Shaping a nanobody against a PqqD family protein

The nanobody in these designs covers a patch of a PqqD family protein from Erythrobacteraceae where a strand lies beside helices. The strand offers exposed backbone for hydrogen bonding, while the helices present a mixture of hydrophobic and charged side chains, many of them acidic. All structures and binding outcomes here are computational estimates, and none has been measured.

The target sequence is: MAMIRKAASDIIETDVDDETIIVSLESGEMFSLSGTARAIWEKLEAGMDESDLVDALTDEFEVEEEVLRADLAKFLADSREAGLIES

The starting nanobody is: QVQLQESGGGLVQTGGSLRLSCKASGRTSGIDVMAWSRQAPGKQREFVASIAWRIGYSYYSGSVKGRFTVSRDNAKETVYLQMNDLKPEDSAVYYCAADEGSELFRPSDDYAYWGRGTQVTVSS

Computed backbone of the complex, before any changes:
């Protein structure tokens, strides 16, 4: 079970127009999420494992599952490295 | 190969704004990240901002946080850097960079493709 959760106590989020802005409390670094990345981020509000996330995103977007899995894996790896999601 | 061409640089007063463009051409289907770096005379090149090519997420250095915005138009294979509230210390040659499979936070020296740069000069 690979539950993916936001590092909520380590970040500040705010919505500006159609983007979500995230600032790391520890590093002060700033991130901006739009489009598909924002949709992924919103689905993590209550936590979700990766397979459920893929299912939810393929239901929402008209995209090949294989392409989506690659894009999701990269986004999760980057987000984990940046401290936006829990290890 | 991928070729990158920056445009939009120029002279602007302190507090002003500029929008840089970087057009990618060639075999661009493999690009995963595009970035902006800058180099002032006598200084090392420094990272400014990056954006994931296929999914819309971006990262900003602390020095430009809140003042600069990176965005993309995949249909035009172009990324933009909107620079607001410009300061004299933002004066530099701004370089566009790109890579395949790179992490979003990678230092500017690690990108596989670089443009020739565009000069930004902020007068006091």
């Amino acid at each position: 079970m690979a539950m993916i959760r936001k590092a909520a106590s380590d970040i500040i989020e705010t919505d500006v127009d159609d983007e979500t802005i995230i600032v790391s409390l520890e590093s002060g670094e700033m991130f901006s999420l739009s489009g598909t990345a924002r949709a992924i981020w919103e689905k993590l509000e209550a936590g979700m494992d990766e397979s459920d996330l893929v299912d939810a995103l393929t239901d929402e977007f008209e995209v090949e599952e294989e392409v989506l899995r690659a894009d999701l894996a990269k986004f999760l790896a980057d987000s984990r490295e940046a401290g936006l999601i829990e290890s | 190969q991928v070729q990158l061409q920056e445009s939009g640089g120029g002279l602007v007063q302190t507090g002003g704004s500029l929008r840089l463009s970087c057009k990618a051409s060639g075999r661009t289907s493999g690009i995963d990240v595009m970035a902006w770096s800058r180099q002032a005379p006598g200084k090392q090149r420094e990272f400014v901002a990056s954006i994931a090519w296929r999914i819309g997420y971006s990262y900003y250095s602390g020095s430009v946080k809140g003042r600069f915005t990176v965005s993309r138009d995949n249909a035009k294979e172009t990324v933009y850097l909107q620079m607001n509230d410009l300061k004299p210390e933002d004066s530099a040659v701004y370089y566009c960079a790109a890579d395949e499979g790179s992490e979003l936070f990678r230092p500017s020296d690690d990108y596989a493709y670089w443009g020739r740069g565009t000069q930004v000069t902020v007068s006091s």

Numbering runs sequentially along each chain rather than following an antibody scheme. At the start, the binder's CDR2 and adjoining framework follow the target's strand and loop from G28 to S34, and CDR2 also reaches the helical residues T36, A37, D71, F75 and D78. The binder's CDR3 lies near target K74, D78, E81 and A82. Every change is made in the binder, on the best design so far.

For binding to the target, is a design with I55G, Y57M, E103F and L104T an upgrade or a downgrade?

Prediction: A large downgrade, with no reliable binding pose. In the starting design, binder I55 rests against target T36, A37 and D71, and binder Y57 meets L33, A37, F75 and D78. Removing the first side chain and the ring of the second plausibly hollows out the interface, but the CDR3 changes near D78 and E81 may contribute too. The starting design stays.

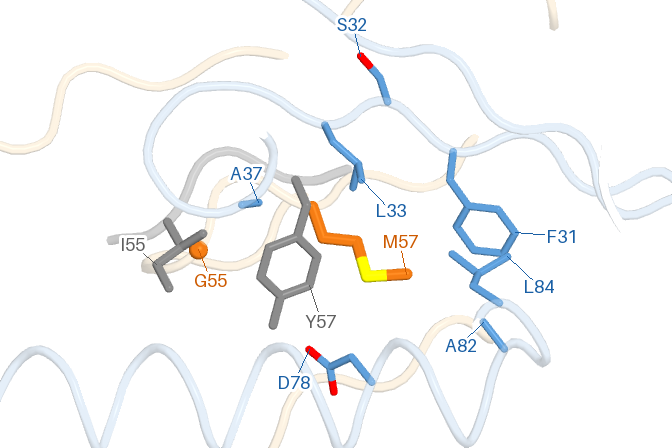
Y57M and I55G near target F31, L33, A37 and D78, with old side chains gray, new ones orange and target residues blue. Dashes in these pictures mark polar contacts in a single prediction; the description keeps to bonds found in a majority of the models.

A replacement must be at least as good as the best design so far. Does F105Y clear that bar?

Prediction: Yes, and by a wide margin. In CDR3, F105 touches target F31, D78 and A82. Tyrosine keeps the ring against F31 and A82, reaches E81 and hydrogen bonds to E29, so its hydroxyl seems well suited to the acidic rim of this hydrophobic patch. Binder R106 and D32 also gain salt bridges to target E29 and K74, respectively, although binder Y57 loses its hydrogen bond to D78. F105Y is carried forward.

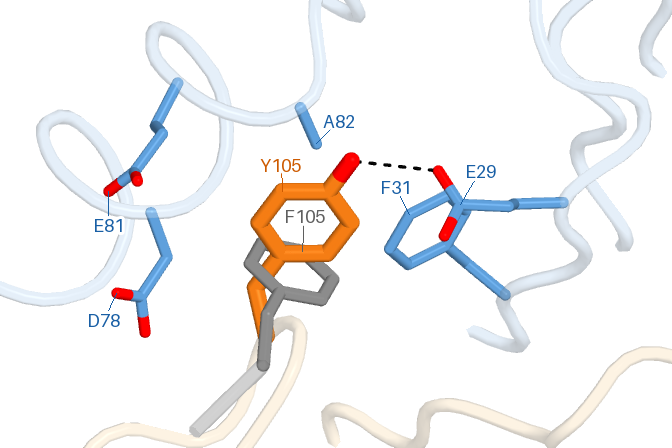
F105Y with target E29, F31, D78, E81 and A82.

Do Y57D, S58E, Y105W and R106N together improve recognition of the target?

Prediction: No, recognition worsens sharply, and the model cannot place the binder with confidence. Aspartate replaces the ring lying against target F31, L33 and F75, and glutamate adds another negative charge facing an acidic surface. The side chains of binder Y105 and R106, which bond to target E29, are replaced as well. Any of these could be responsible, and none is kept.

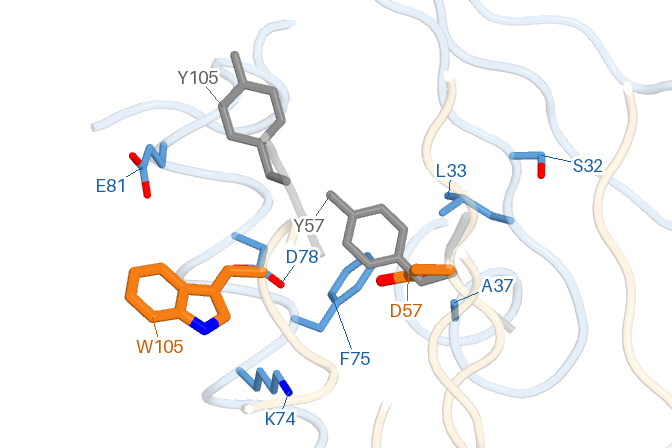
Y105W and Y57D laid onto the earlier pose, near target L33, F75, D78 and E81.

Is L104V, in CDR3, an upgrade or a downgrade?

Prediction: An upgrade. Binder L104 only grazes target D78. With valine, the backbone at both 104 and 105 hydrogen bonds to D78, and binder Y57 regains its own bond to that residue, while binder S102 loses one to K74. The shorter side chain probably lets the loop settle against the helix. L104V joins F105Y.

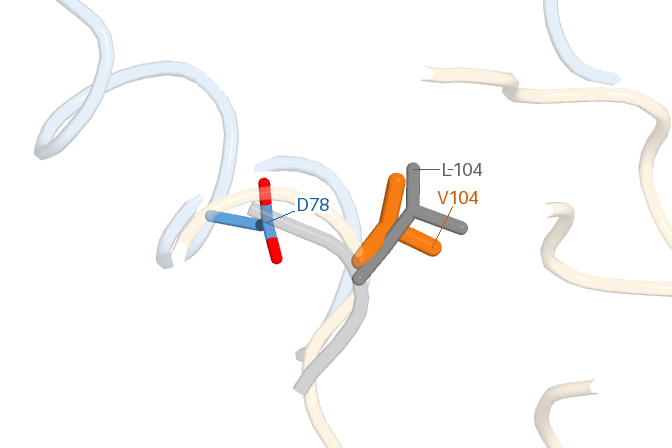
L104V beside target D78.

Does a design with G56N, Y57N, S58L and V104H at least match the best design so far?

Prediction: No, it falls far short, and no convincing complex emerges. Binder G56 and S58 pair with the target backbone at S34 and S32, where larger side chains may be hard to fit. Asparagine at 57 gives up the aromatic ring, and histidine adds bulk where the loop meets target D78. Their separate effects are unknown, and all are dropped.

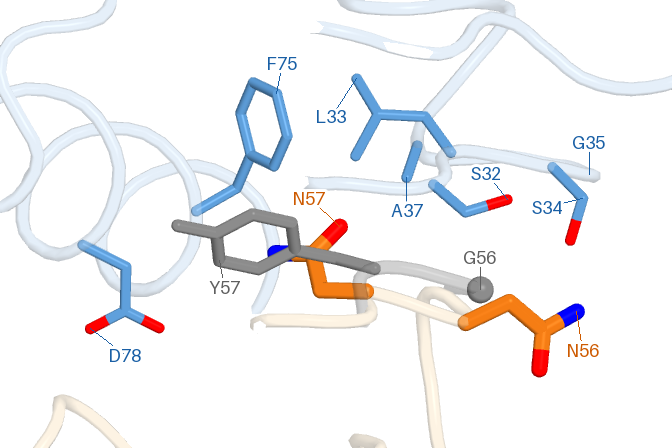
Y57N and G56N near target S32, L33, S34, F75 and D78.

Does V104D confer better recognition of the target?

Prediction: No, recognition becomes much worse. Valine allows a backbone hydrogen bond to target D78, whereas aspartate brings a negative charge close to both D78 and E81. Repulsion is the likely cause. Although the loop finds some new contacts, binder Y105 loses its hydrogen bond to target E29, and binder I55 loses its backbone bond to T36. Valine stays.

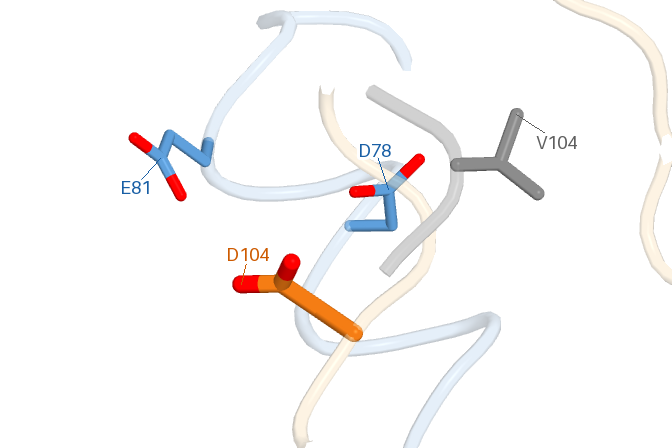
V104D near target D78 and E81, with the old binder laid onto the new pose.

Taken together, are D32S, R54W, I55P and Y105D an upgrade or a downgrade?

Prediction: A large downgrade, and the binder shifts on the target. Binder D32 and R54 give up their salt bridges to target K74 and D71. Tryptophan at 54 finds T36 and L68, and proline at 55 keeps the backbone bonds to T36 and A37, but aspartate at 105 holds none of tyrosine's contacts. Binder K65 also leaves target G28 and M30. The new hydrophobic contacts apparently cannot offset these losses, and the changes are discarded.

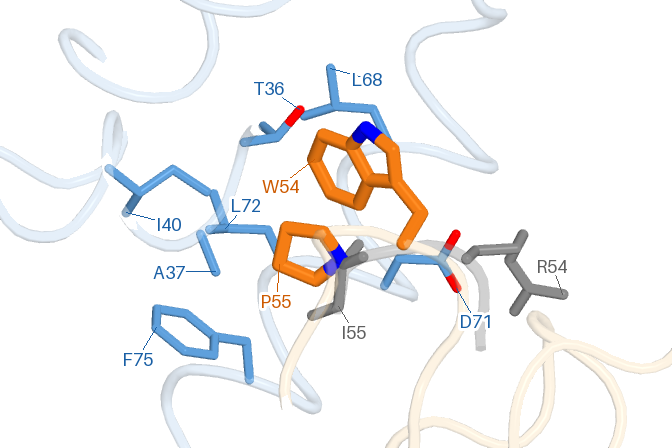
I55P and R54W with target T36, A37, I40, L68, D71 and F75.

Is the E103R design at least as good as the best design so far?

Prediction: Yes, it roughly matches it. In CDR3, E103 sits near the like charge of target D78. Arginine instead forms salt bridges with D78 and E81 and touches A77. The charges now suit each other, yet little changes overall, perhaps because exposed salt bridges compete with water. Without a gain, the change is not adopted here.

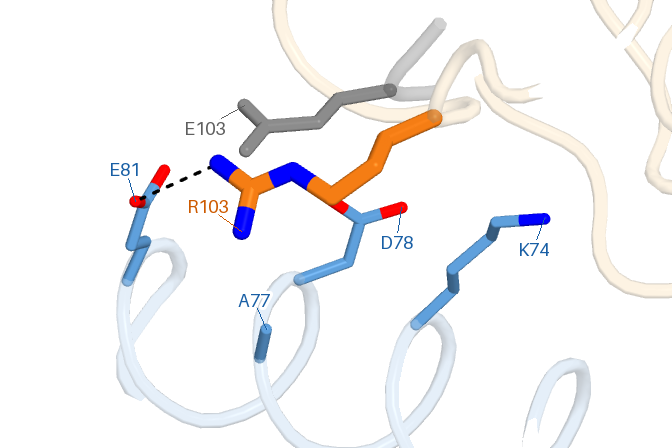
E103R with target K74, A77, D78 and E81.

Does S102G improve recognition of the target?

Prediction: No, recognition is essentially unaffected. Binder S102 has no lasting contact with the target at this stage. Glycine makes a backbone hydrogen bond to target K74, but that brings no evident benefit, and the serine side chain appears dispensable. The best design so far is unchanged.

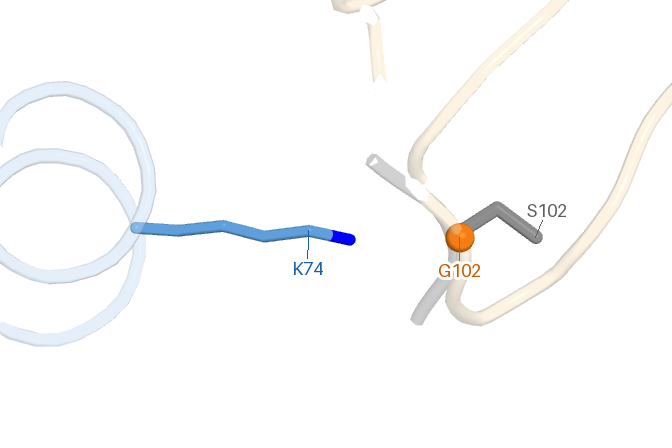
S102G beside target K74.

For binding, is V104Y an upgrade or a downgrade?

Prediction: A large downgrade. The backbone bond from binder position 104 to target D78 disappears, and the tyrosine finds no stable partner. Next door, binder Y105 leaves target E29 and touches K74, while binder K65 loses its bond to G28. A bulky ring at 104 seems to disturb the seating of the loop, so valine is retained.

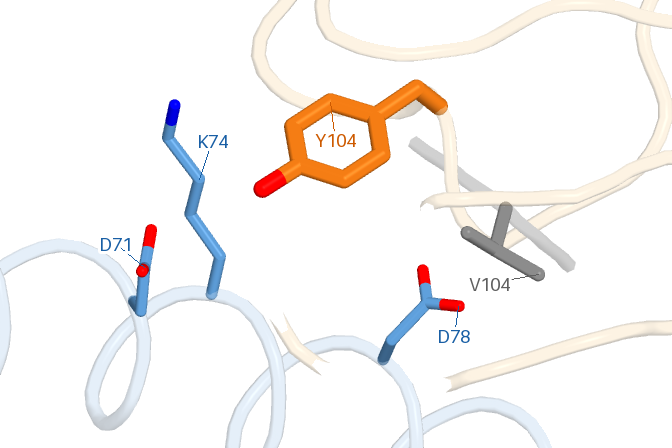
V104Y near target D71, K74 and D78.

Does a design combining Y57F, S58A, S102G and E103R meet the standard of the best design so far?

Prediction: Yes, and it surpasses it. Phenylalanine at 57 gives up the hydrogen bond to target D78 but keeps the ring against F31, L33 and F75 and reaches L84. Alanine at 58 preserves the backbone pairing with target S32. Binder G102 brushes K74, and R103 forms salt bridges with D78 and E81. Since the CDR3 changes were each neutral alone, the gain may come from a more hydrophobic CDR2, though it could require the combination. All four are carried forward.

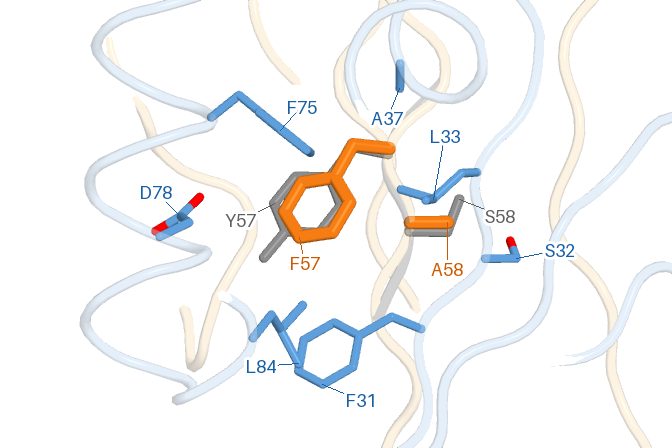
Y57F and S58A with target F31, S32, L33, F75, D78 and L84.

Does F57A give better recognition of the target?

Prediction: No, recognition deteriorates greatly, leaving no dependable pose. Binder F57 fills the space among target F31, L33, F75, D78 and L84, which a methyl group cannot span. Because this change is made alone, it is good evidence that the modelled interface depends on a large side chain here. Phenylalanine stays.

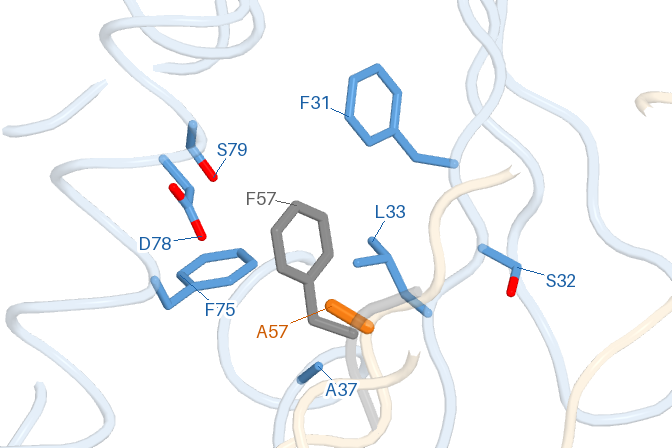
F57A laid onto the earlier pose, near target F31, L33, F75 and D78.

Is the combination of F57L, Y59F, G102D and Y105K an upgrade or a downgrade?

Prediction: A large downgrade. Leucine at 57 still touches target F31, L33 and F75 but no longer reaches D78 or L84, and phenylalanine at 59 loses the hydrogen bond to E29. Lysine at 105 gains a salt bridge to E29 but abandons F31 and D78. Aspartate at 102 pairs with K74 while approaching the like charge of D71. New charge pairs appear to be a poor substitute for the lost rings and hydrogen bonds, and none of these changes is kept.

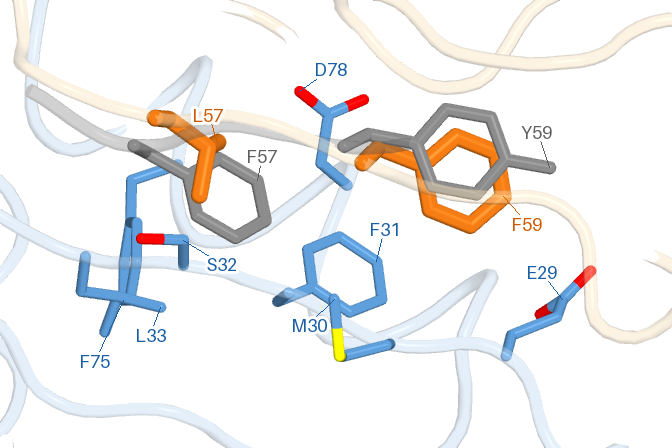
F57L and Y59F with target E29, F31, L33, F75 and D78.

Does R103Y hold its own against the best design so far?

Prediction: Yes, it comes out about level. Tyrosine lies against target K74 and D78 as arginine does, but without the salt bridges to D78 and E81. Binder R106 switches its salt bridge from E29 to E81, which may partly compensate. Position 103 looks tolerant of quite different chemistry, and arginine remains.

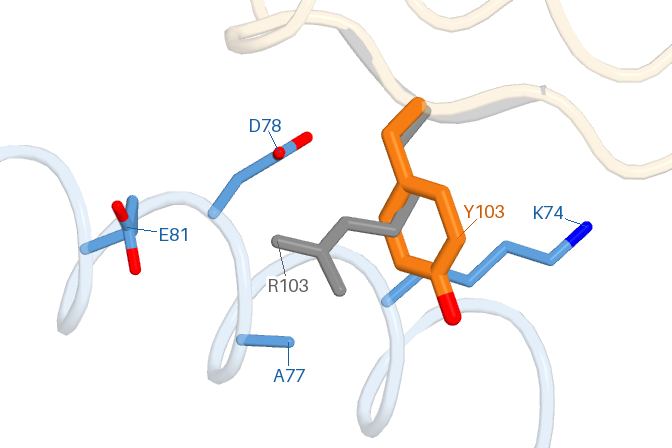
R103Y with target K74, A77, D78 and E81.

Do R54K, A58P, R103K and Y105L improve recognition of the target?

Prediction: No, recognition is far poorer, and the binder has no well-defined position. The lysines preserve the positive charges that face target D71, D78 and E81. Leucine, however, removes the ring and hydroxyl that meet target F31 and E29, and proline lands where the binder backbone pairs with target S32. This design cannot apportion the loss, and it is set aside.

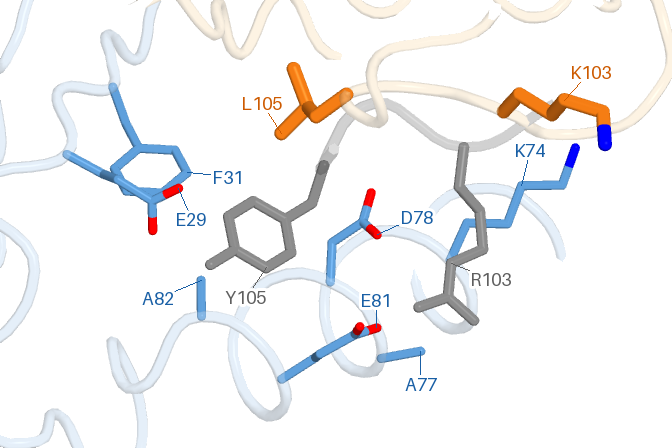
Y105L and R103K laid onto the earlier pose, near target E29, F31, D78 and E81.

On its own, is A58P an upgrade or a downgrade?

Prediction: A large downgrade, with no trustworthy pose. Serine and alanine at binder position 58 both support the backbone hydrogen bond to target S32. Proline lacks an amide hydrogen and restricts the backbone, so it probably breaks this strand pairing. It could by itself account for the previous result. Alanine stays.

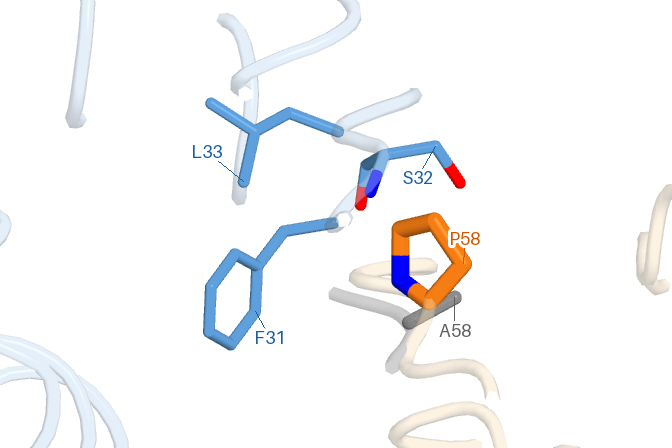
A58P laid onto the earlier pose, beside target F31, S32 and L33.

Is R106K at least as good as the best design so far?

Prediction: Yes, it is about equal. In CDR3, R106 forms a salt bridge with target E29, whereas lysine makes only glancing contact. That bridge seems to contribute little, perhaps because binder Y59 and Y105 already hydrogen bond to E29. With nothing gained, arginine is retained.

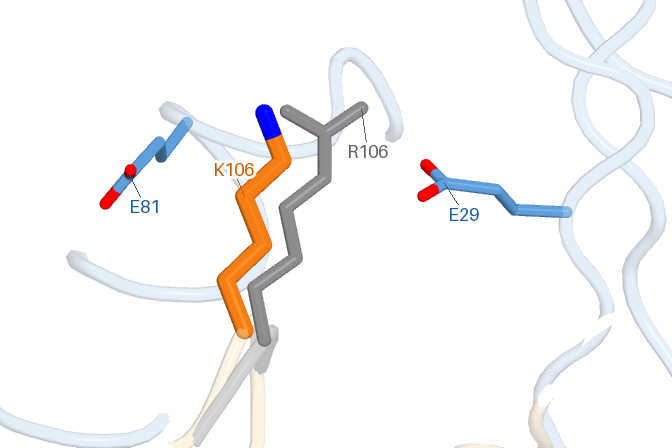
R106K near target E29 and E81.

The best design overall carries Y57F, S58A, S102G, E103R, L104V and F105Y. It is predicted to bind far better than the starting nanobody, and its modelled interface is confident.

Its sequence is: QVQLQESGGGLVQTGGSLRLSCKASGRTSGIDVMAWSRQAPGKQREFVASIAWRIGFAYYSGSVKGRFTVSRDNAKETVYLQMNDLKPEDSAVYYCAADEGGRVYRPSDDYAYWGRGTQVTVSS

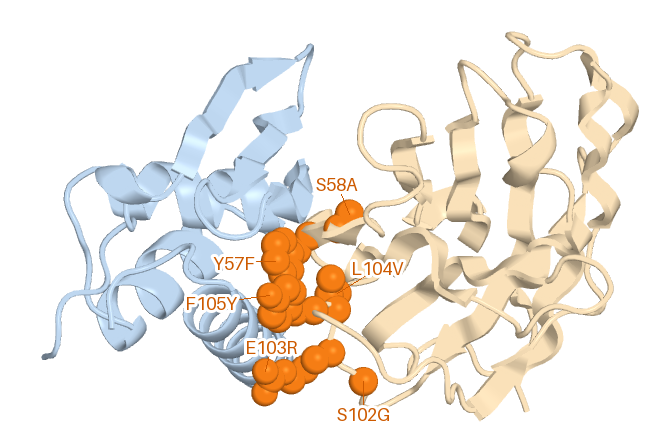
The whole final complex, with the target pale blue, the binder pale orange and the side chains that differ from the start as orange spheres.

For this target, the predictions favor an aromatic ring at binder position 57, set among target F31, L33, F75 and L84, and a tyrosine at 105 that covers F31 and A82 while hydrogen bonding to E29. They favor a compact, uncharged valine at 104, where the loop backbone meets target D78, and an unbroken run of backbone bonds from binder positions 55, 56, 58 and 60 to the target. The best design also keeps binder R54 and D32 paired with target D71 and K74, though neither is tested alone. Binder positions 102, 103 and 106 tolerate the single changes tried, and added salt bridges there are no guarantee of better predicted binding. The changes to avoid, by these predictions, are a small side chain at 57, proline at 58, and a negative charge or bulky ring at 104.